# Side-chain replacements in an antibody Fv modelled against a tetratricopeptide repeat protein

The target is a tetratricopeptide repeat protein from Hymenobacter siberiensis, possibly a single domain of it: MYLAQKAWQLARQLNFDKGRGRAQGVIGMVLRERGELPKAYANQQIALQLSCQSHNPEGEASTLNGLGNISLDLRQYPEAIEHYRASEVLYRRL

The starting Fv, numbered sequentially along each chain, is: VH: EVQLVQSGAEVKKPGESLKISCKASGYTFIFSWIGWVRQMPGKGLEWMGIIFPLNSDTRYSPSFQGQVTISADKSISTAYLQWSSLKASDTAMYYCARATSYYRSLGYWGQGTLVTVSS VL: DIQMTQSPSSLSASVGDRVTITCQASQDIYYSLNWYQQKPGKAPKLLIYDADYLHTGVPSRFSGSGSGTDFTLTISSLQPEDIATYYCQQNDINTPVTFGQGTKVEIK

Predicted complex (target, then binder):
């Protein structure tokens, strides 16, 4: 009973963080389409953190690609390259 | 080019407070994690913690949680490391560093701030 | 916490020699391993991230390899400017960041 409750609580926490990560990513894409680039960037950073916390490397790689796109929109080319390389690293490992 | 310029060396006594700074330029300050690393005399590197300046999301190494405060001022592109009460064991070189996209990889470093705490 | 053990603690080699430094993690960290160079009196520099990716501006004589618990930094042809202490650092997202104890490289 006790161990089953503990396992269930942990599984709920991981799923909550994954769901929050996905939602933050969608908000970031909408903000980017509207041209609100600093807010889009902040949302993608939160999504990245939640993907890391929930052990979601696919979400992590996708979010890094989004940060690269936002960095290009901001004309921050060295940052964009760094983000794309980090995304490539994760995809290569998957 | 990315530059991180730290405040100058400090000589302090145990029990005193201290706030050292790291001024960033050459990139968009609010969009990158910036963190602090300690190097005690003759010793290796120790990760202390990191902050995301846009929203002040701050992460500490367990060894440093509650021991120091990491903060940032977006308006002047500056990160801070702060003690409320210094100990002799805080004598060390302190580096600030800007993270790469993989936010635990410290790609660009300041010149260091030597803090000496002696009674 | 994940312990990072470097070998050797120090070494001396001639210019042009191939130099290898190893880093062993106390548990599986996948590819989450960075390498730093610290020259005497200077701040550290990132050389390699995620086991085998060169950071911007790092000379191609530096390379990294490994995964899991065993990692290697290689300098294919040692140069005089490579005198430094080299640190590995694990960046596994599930544990606190830790550095290896360092490997001092000198020229004979």
């Amino acid at each position: 009973m006790y161990l089953a409750q503990k396992a269930w609580q942990l599984a709920r926490q991981l799923n909550f963080d994954k769901g929050r990560g996905r939602a933050q990513g969608v908000i970031g894409m909408v903000l980017r389409e509207r041209g609100e680039l600093p807010k889009a960037y902040a949302n993608q950073q939160i999504a990245l953190q939640l993907s890391c916390q929930s052990h979601n490397p696919e979400g992590e790689a996708s979010t890094l690609n989004g940060l690269g796109n936002i960095s290009l929109d901001l004309r921050q080319y060295p940052e964009a390259i760094e983000h794309y390389r980090a995304s490539e690293v994760l995809y290569r490992r998957l | 080019e990315v530059q991180l310029v730290q405040s100058g060396a400090e000589v302090k006594k145990p029990g005193e407070s201290l706030k050292i700074s790291c001024k960033a330029s050459g990139y968009t300050f609010i969009f990158s994690w910036i963190g602090w690393v300690r190097q005690m005399p003759g010793k290796g590197l120790e990760w202390m913690g990191i902050i995301f300046p846009l929203n002040s999301d701050t992460r500490y190494s367990p060894s440093f949680q509650g021991q120091v405060t990491i903060s940032a001022d977006k308006s002047i592109s500056t990160a801070y490391l702060q003690w409320s009460s210094l100990k002799a064991s805080d004598t060390a070189m302190y580096y600030c560093a800007r993270a790469t996209s993989y936010y635990r990889s410290l790609g660009y470093w300041g010149q260091g701030t030597l803090v000496t705490v002696s009674s | 916490d994940i312990q990072m053990t470097q070998s050797p603690s120090s070494l001396s080699a001639s210019v042009g020699d191939r130099v290898t430094i190893t880093c062993q993690a106390s548990q599986d960290i996948y590819y989450s391993l960075n390498w730093y160079q610290q020259k005497p009196g200077k701040a550290p520099k990132l050389l390699i991230y995620d086991a085998d990716y060169l950071h911007t501006g790092v000379p191609s004589r530096f390379s990294g390899s490994g995964s899991g618990t065993d990692f290697t930094l290689t300098i294919s042809s040692l140069q005089p400017e490579d005198i430094a202490t080299y640190y590995c650092q694990q960046n596994d997202i599930n544990t606190p960041v830790t550095f290896g104890q360092g490997t001092k490289v000198e020229i004979k």

All structures and binding effects described here are computed predictions, not measurements.

1. The first variant is VH Leu54→Gly/VL Ala51→Leu. In the starting design, VH Leu54 in CDR-H2 rests against target Ala42, and VL Ala51 in CDR-L2 only grazes target Arg93. The model estimates that the pair diminishes binding, and the parent sequence stays. The variant has no reliable placement on the target. Glycine may give up a useful hydrophobic contact, or leucine may crowd CDR-L2.

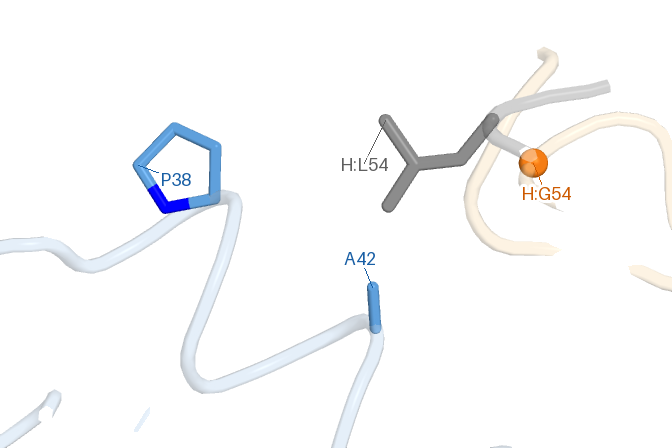
VH Leu54→Gly is shown near target Pro38 and Ala42, with the old side chain gray, the new one orange and target residues blue. These views use one predicted model apiece and draw its polar contacts as dashes; a bond that most other predictions lack is treated as absent in the text.

2. In VH Phe31→Tyr/VH Phe52→Leu, the CDR-H1 residue Phe31 starts against target Pro38, Tyr41 and Leu74, and the CDR-H2 residue Phe52 against target Tyr41 and Gln45. The replacements leave the Fv a stronger predicted binder, and this variant becomes the parent sequence. VH Tyr31 contacts target Tyr41, Leu74 and Gln76, with a backbone hydrogen bond to Tyr41. VH Leu52 hardly reaches target Gln45, while VH Leu54 gains contact with target Tyr41 and VH Tyr103 with target Leu90. Tyrosine plausibly suits a hydrophobic patch with a polar rim, although this variant cannot apportion the credit.

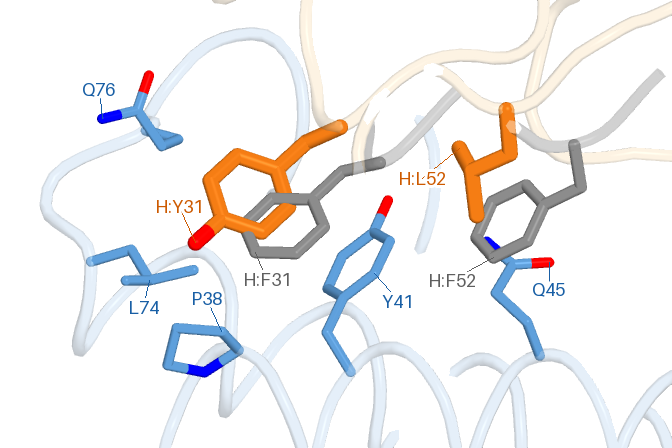
VH Phe31→Tyr/VH Phe52→Leu is shown with target Pro38, Tyr41, Gln45, Leu74 and Gln76.

3. VH Thr28→Gln/VH Ser101→Tyr replaces two small hydroxyl residues. VH Thr28 in CDR-H1 hydrogen-bonds to target Gln76 and, through backbone, to Glu79, while VH Ser101 in CDR-H3 bonds to target His83 and the backbone of Glu82. The predicted effect on binding, judged against the parent sequence, is a large reduction, and neither replacement is kept. No dependable complex emerges. Either larger side chain may be unable to make these short-range bonds.

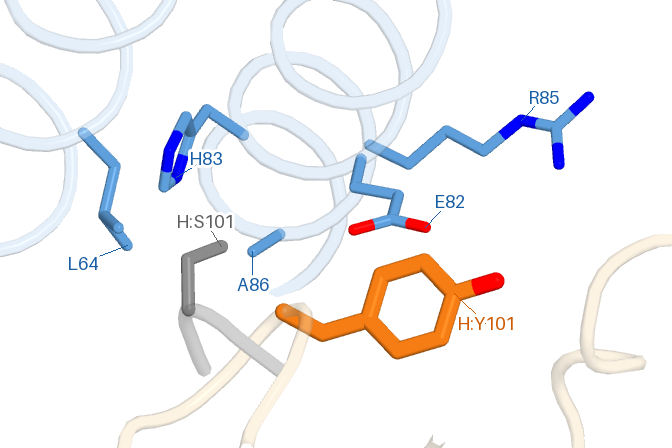
VH Ser101→Tyr is shown with target Leu64, Glu82, His83, Arg85 and Ala86.

4. VH Tyr31→Phe/VH Ala99→Gly removes the hydroxyl from the ring lying against target Tyr41, Leu74 and Gln76, and trims a CDR-H3 residue with no consistent target contact. In the model, this lowers affinity sharply, so the parent sequence stands. The binding orientation becomes uncertain. Phenylalanine was compatible with the starting complex, so the loss may also involve its pairing with VH Leu52 or a more flexible CDR-H3.

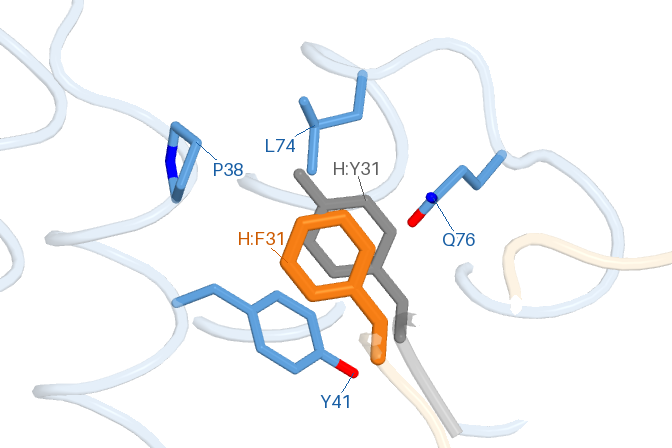
VH Tyr31→Phe is shown with target Pro38, Tyr41, Leu74 and Gln76.

5. VH Tyr31→Arg/VH Ser101→Thr alters both the ring beside target Tyr41 and the serine bonded to target Glu82 and His83. The model estimates greatly diminished binding, and the variant is set aside. It cannot be positioned with confidence. Arginine brings charge to a largely hydrophobic patch, and threonine adds a methyl group where space may be tight. Either could be responsible.

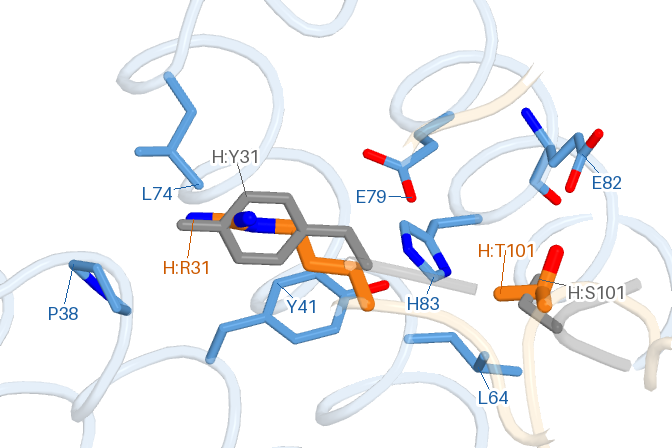
VH Tyr31→Arg/VH Ser101→Thr is shown with target Pro38, Tyr41, Leu74, Glu82 and His83.

6. The next variant is VL Asp52→Glu/VL Asn94→Asp. VL Asp52 forms a salt bridge with target Arg93, and VL Asn94 in CDR-L3 touches target Gln53 and hydrogen-bonds to its backbone. The pair leaves the Fv a much weaker predicted binder and is not retained. No well-defined complex is obtained. Although both replacements look conservative, glutamate changes the reach of the salt bridge, and aspartate lacks the side-chain donor that a backbone carbonyl would need.

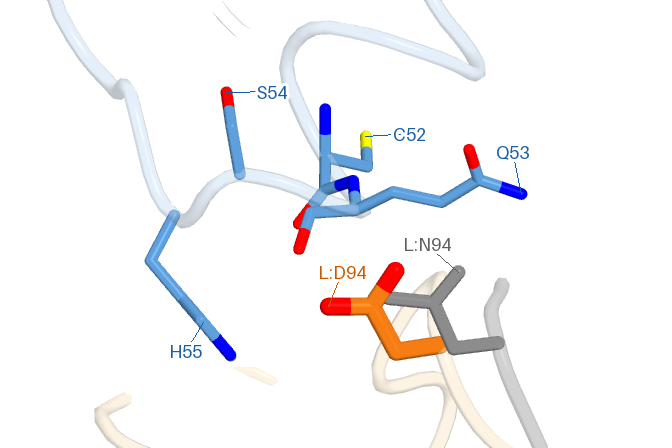
VL Asn94→Asp, laid onto the parent's pose, is shown with target Cys52, Gln53, Ser54 and His55.

7. VH Tyr31→Leu/VL Tyr31→Asp removes an aromatic ring from each chain. The VH ring covers target Tyr41, Leu74 and Gln76, and the VL ring, in CDR-L1, lies along target Arg93. The computed effect on binding is a steep reduction, leaving the parent sequence in place. The model finds no convincing arrangement. Aspartate could in principle pair with arginine, but that may not compensate for the lost flat surfaces.

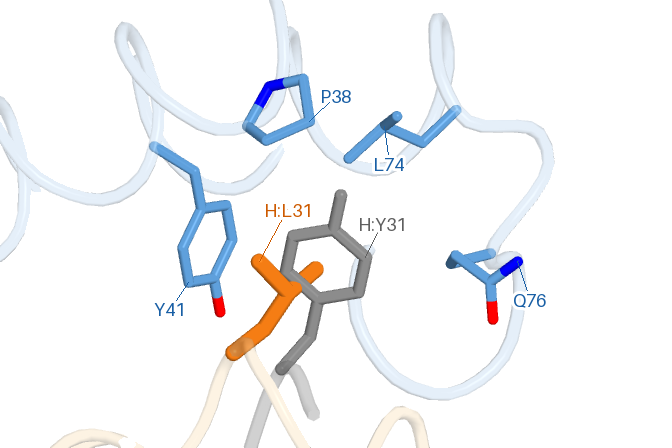
VH Tyr31→Leu is shown with target Pro38, Tyr41, Leu74 and Gln76.

8. VH Thr28→Gln/VH Trp33→Tyr changes two CDR-H1 hydrogen-bonding residues, Thr28 at target Gln76 and Glu79, and Trp33 at target Gln45. This markedly lowers predicted affinity, and both original residues stay. The variant's placement is unresolved. Both new side chains can form hydrogen bonds, but probably at different distances and angles. Glutamine at VH position 28 has now appeared in two unfavorable pairs, though never alone.

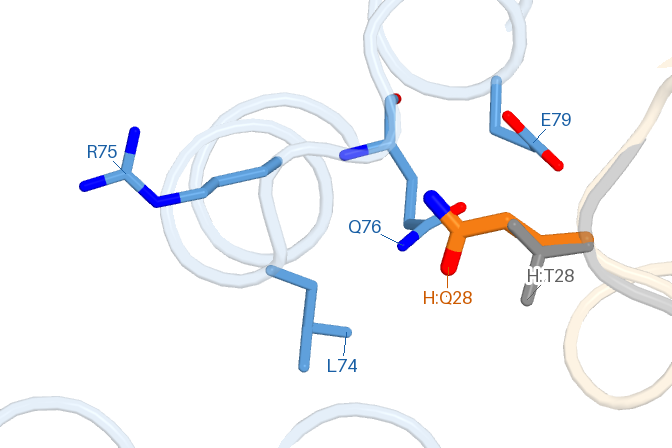
VH Thr28→Gln, laid onto the parent's pose, is shown with target Leu74, Arg75, Gln76 and Glu79.

9. VH Leu54→Phe enlarges a side chain that sits against Pro38, Tyr41 and Ala42 on a target helix. The model estimates that this replacement alone severely diminishes binding, so leucine stays. No trustworthy complex forms. Taken with the glycine variant, this suggests a shallow site that fits a medium aliphatic group better than a rigid ring or no side chain.

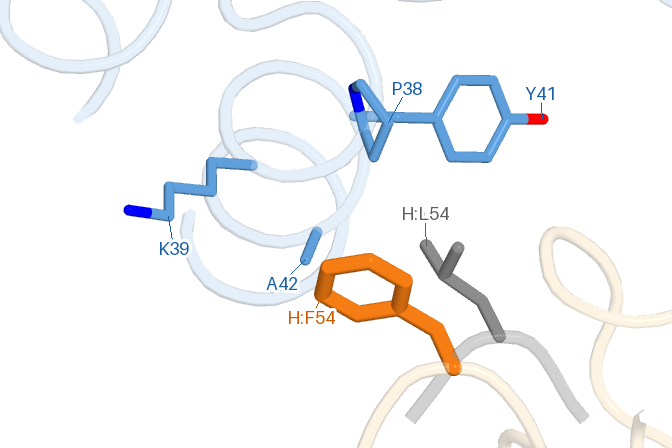
VH Leu54→Phe is shown with target Pro38, Lys39, Tyr41 and Ala42.

10. VL Asp50→Gln neutralizes a CDR-L2 residue that touches target Val89 and engages target Arg93 through both a salt bridge and a backbone hydrogen bond. It leaves the Fv a roughly equal predicted binder, and the parent sequence is unchanged. VL Gln50 keeps only the backbone bond, and the Fv shifts. Contacts appear at target Gln49, His55 and Glu60, while CDR-H3 loses those at target Ala86 and Leu90. The salt bridge thus seems dispensable, or is offset by the rearrangement.

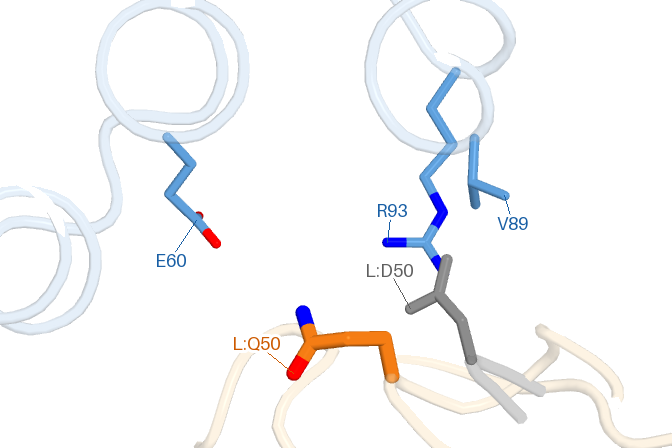
VL Asp50→Gln is shown with target Glu60, Val89 and Arg93.

11. VL Ser32→Tyr places a large side chain at a CDR-L1 position with no persistent target contact. The predicted effect on binding is a large improvement, and the variant becomes the parent sequence. VL Tyr32 hydrogen-bonds to target Glu60. VH Tyr102 also bonds to Glu60 and settles against target Cys52, although the heavy chain loses some contact at target Ala42, His83 and Ala86. The tyrosine probably spans a gap that serine cannot, delivering a donor to the carboxylate.

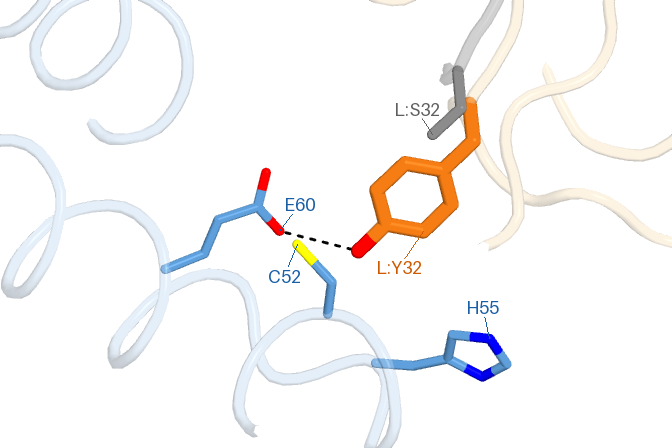
VL Ser32→Tyr is shown with target Cys52, His55 and Glu60.

12. The next variant is VL Asp50→Trp/VL Ile93→His. VL Asp50 now lies close to the like charge of target Glu60 and has a backbone bond to target Arg93, while VL Ile93 in CDR-L3 touches target Gln49, Cys52 and Gln53. The pair raises predicted affinity, and both replacements are carried forward. VL Trp50 keeps the backbone bond and covers target Leu64, Ala86 and Leu90. VL His93 retains the isoleucine's contacts and adds a hydrogen bond to target Gln53, while VH Tyr102 lets go of target Glu60. Hydrophobic burial, relief of repulsion and the new bond may all contribute.

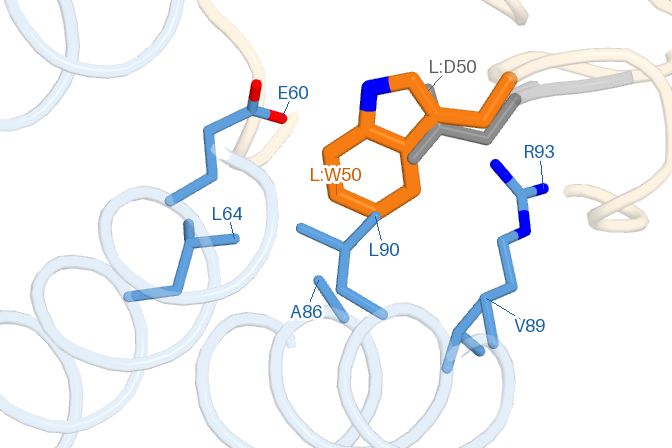
VL Asp50→Trp is shown with target Glu60, Leu64, Ala86, Val89, Leu90 and Arg93.

13. VH Tyr31→Trp/VL Tyr30→Trp enlarges the VH ring at target Tyr41, Leu74 and Gln76 and the CDR-L1 ring at target His55. The model estimates diminished binding, so both tyrosines remain. The tryptophans preserve those contacts, and VH Trp31 also reaches target Pro38. However, VH Ser101 loses its bond to the backbone of target His83, and VL His93 its bond to target Gln53. The extra bulk may unseat polar contacts elsewhere.

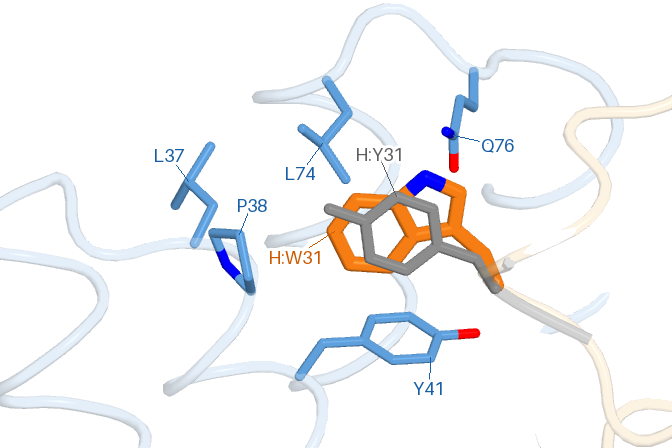
VH Tyr31→Trp is shown with target Leu37, Pro38, Tyr41, Leu74 and Gln76.

14. VH Ser101→His/VL Tyr32→Arg replaces the serine bonded to target Glu82 and His83 and the tyrosine that touches target His55 and bonds to Glu60. The Fv is left a far weaker predicted binder, and the variant is dropped. VH His101 loses the serine's hydrogen bonds and contacts only target Ala86. VL Arg32 forms a salt bridge with target Glu60 and touches Cys52, but leaves His55. The new charge pair evidently does not cover the losses, and every larger residue tried at VH position 101 has accompanied a large predicted decline.

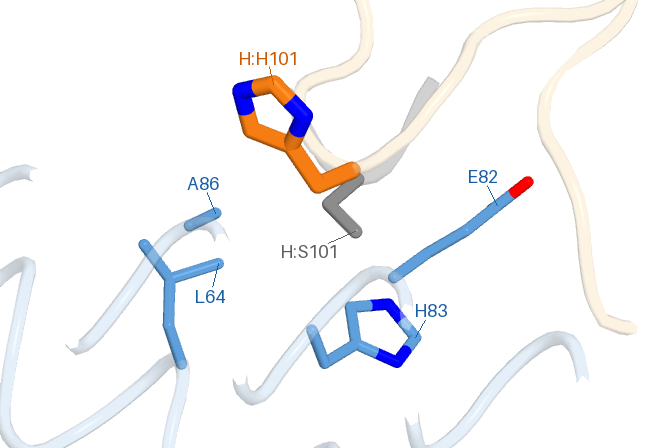
VH Ser101→His is shown with target Leu64, Glu82, His83 and Ala86.

15. VH Tyr31→Lys substitutes a flexible, charged chain for the ring at target Tyr41, Leu74 and Gln76. The computed effect on binding is a large reduction, and tyrosine is retained. VH Lys31 keeps the old contacts and adds hydrogen bonds to target Ser71 and Gln76 and a salt bridge to Glu79, so the local contacts do not explain the result. Desolvating and immobilizing lysine may be costly, and CDR-L3 also loses interactions with target Gln53 and His55.

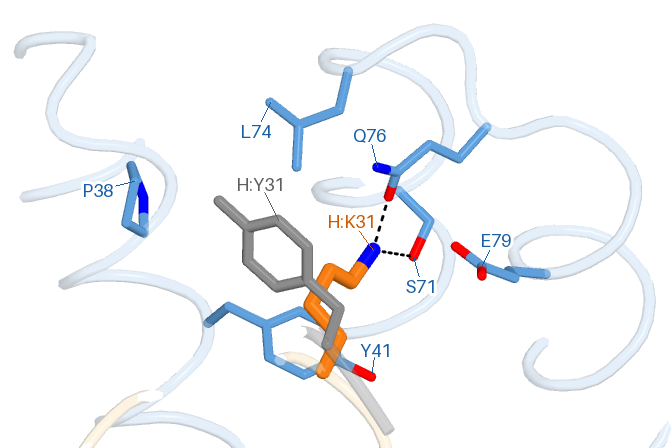
VH Tyr31→Lys is shown with target Pro38, Tyr41, Ser71, Leu74, Gln76 and Glu79.

16. VL Tyr30→Arg/VL Trp50→Asp changes the ring against target His55 and the indole over target Leu64, Ala86 and Leu90. It lowers modelled affinity, and the parent sequence is kept. VL Arg30 still touches target His55 and hydrogen-bonds to it, but VL Asp50 retains only the backbone bond to target Arg93. VL Tyr32 and VL Asp92 also lose interactions with target His55. Uncovering the hydrophobic patch is a likely cost, consistent with variant 12, although arginine may share the blame.

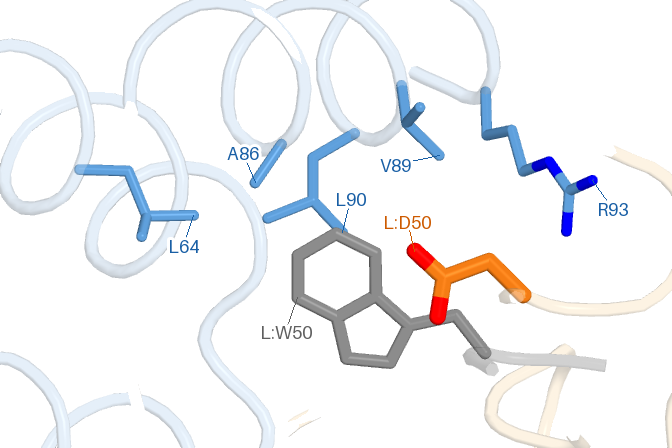
VL Trp50→Asp is shown with target Leu64, Ala86, Val89, Leu90 and Arg93.

17. In VH Thr28→Ile/VL Asn94→Arg, the threonine begins hydrogen-bonded to target Gln76, and the asparagine to target His55 and the backbone of Gln53. The model estimates that the pair weakens binding, and it is not adopted. VH Ile28 still touches target Gln76 and VL Arg94 still touches target Gln53, but neither forms a hydrogen bond. These sites appear to need short, well-placed polar groups.

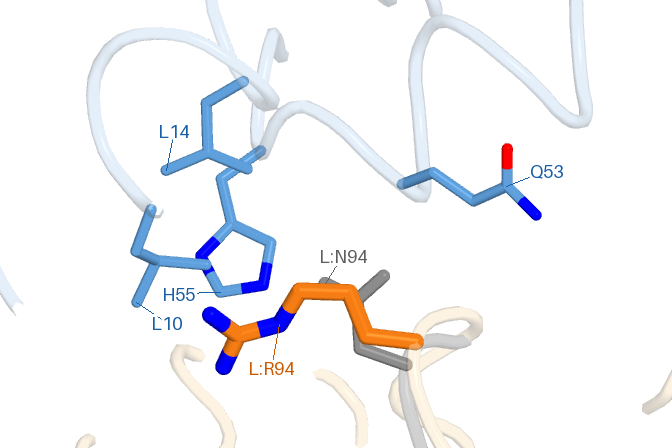
VL Asn94→Arg is shown with target Leu10, Leu14, Gln53 and His55.

18. VH Leu52→Phe restores the starting residue where leucine only brushes target Gln45. It leaves the Fv about as good a predicted binder, and leucine stays. VH Phe52 regains contact with target Tyr41 and Gln45, while VH Leu54 loses target Tyr41 and VL Tyr31 loses target Arg93. These changes may cancel. The result suggests that VH Tyr31 supplied most of the gain in variant 2, although the background has since changed.

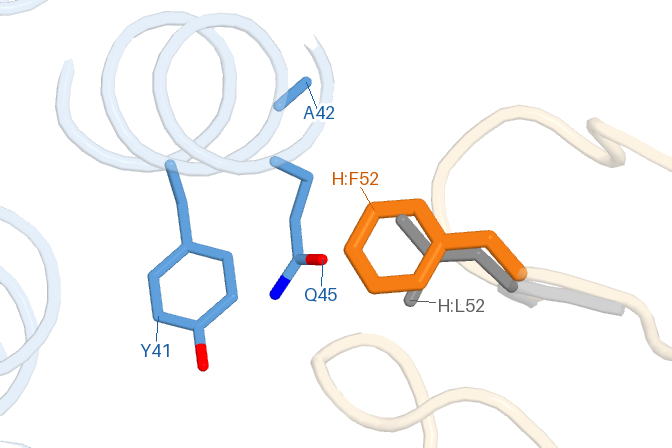
VH Leu52→Phe is shown with target Tyr41, Ala42 and Gln45.

The best design overall is variant 12, which carries VH Phe31→Tyr/VH Phe52→Leu/VL Ser32→Tyr/VL Asp50→Trp/VL Ile93→His. It is predicted to bind far better than the starting Fv, with a confidently modelled interface. Its sequence is: VH: EVQLVQSGAEVKKPGESLKISCKASGYTFIYSWIGWVRQMPGKGLEWMGIILPLNSDTRYSPSFQGQVTISADKSISTAYLQWSSLKASDTAMYYCARATSYYRSLGYWGQGTLVTVSS VL: DIQMTQSPSSLSASVGDRVTITCQASQDIYYYLNWYQQKPGKAPKLLIYWADYLHTGVPSRFSGSGSGTDFTLTISSLQPEDIATYYCQQNDHNTPVTFGQGTKVEIK

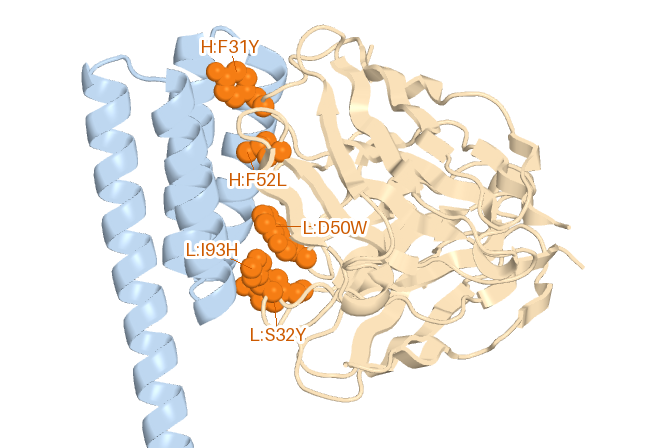
The whole final complex is shown with the target pale blue, the Fv pale orange and the side chains that differ from the start as orange spheres.

Against this target, the predictions favor aromatic side chains at three main sites. Tyrosine at VH position 31 covers target Tyr41, Leu74 and Gln76. Tyrosine at VL position 32 reaches target Glu60 and gives the clearest gain from a single replacement. Tryptophan at VL position 50, introduced together with VL His93, covers target Leu64, Ala86 and Leu90. Nearby, VH position 54 suits leucine, whereas VH position 52 accepts leucine or phenylalanine.

Around these sites, the predictions favor keeping closely fitted polar partners: VH Thr28 for target Gln76, VH Trp33 for target Gln45, VH Ser101 for target Glu82 and His83, VL Asp52 for target Arg93, and VL His93 and Asn94 for the region of target Gln53 and His55. Support for these comes from paired replacements and is less certain. The predictions argue against added bulk at VH positions 54 and 101, an acid at VL position 50 once VL Tyr32 is present, and trading interface tyrosines for lysine or arginine, even when a new salt bridge forms.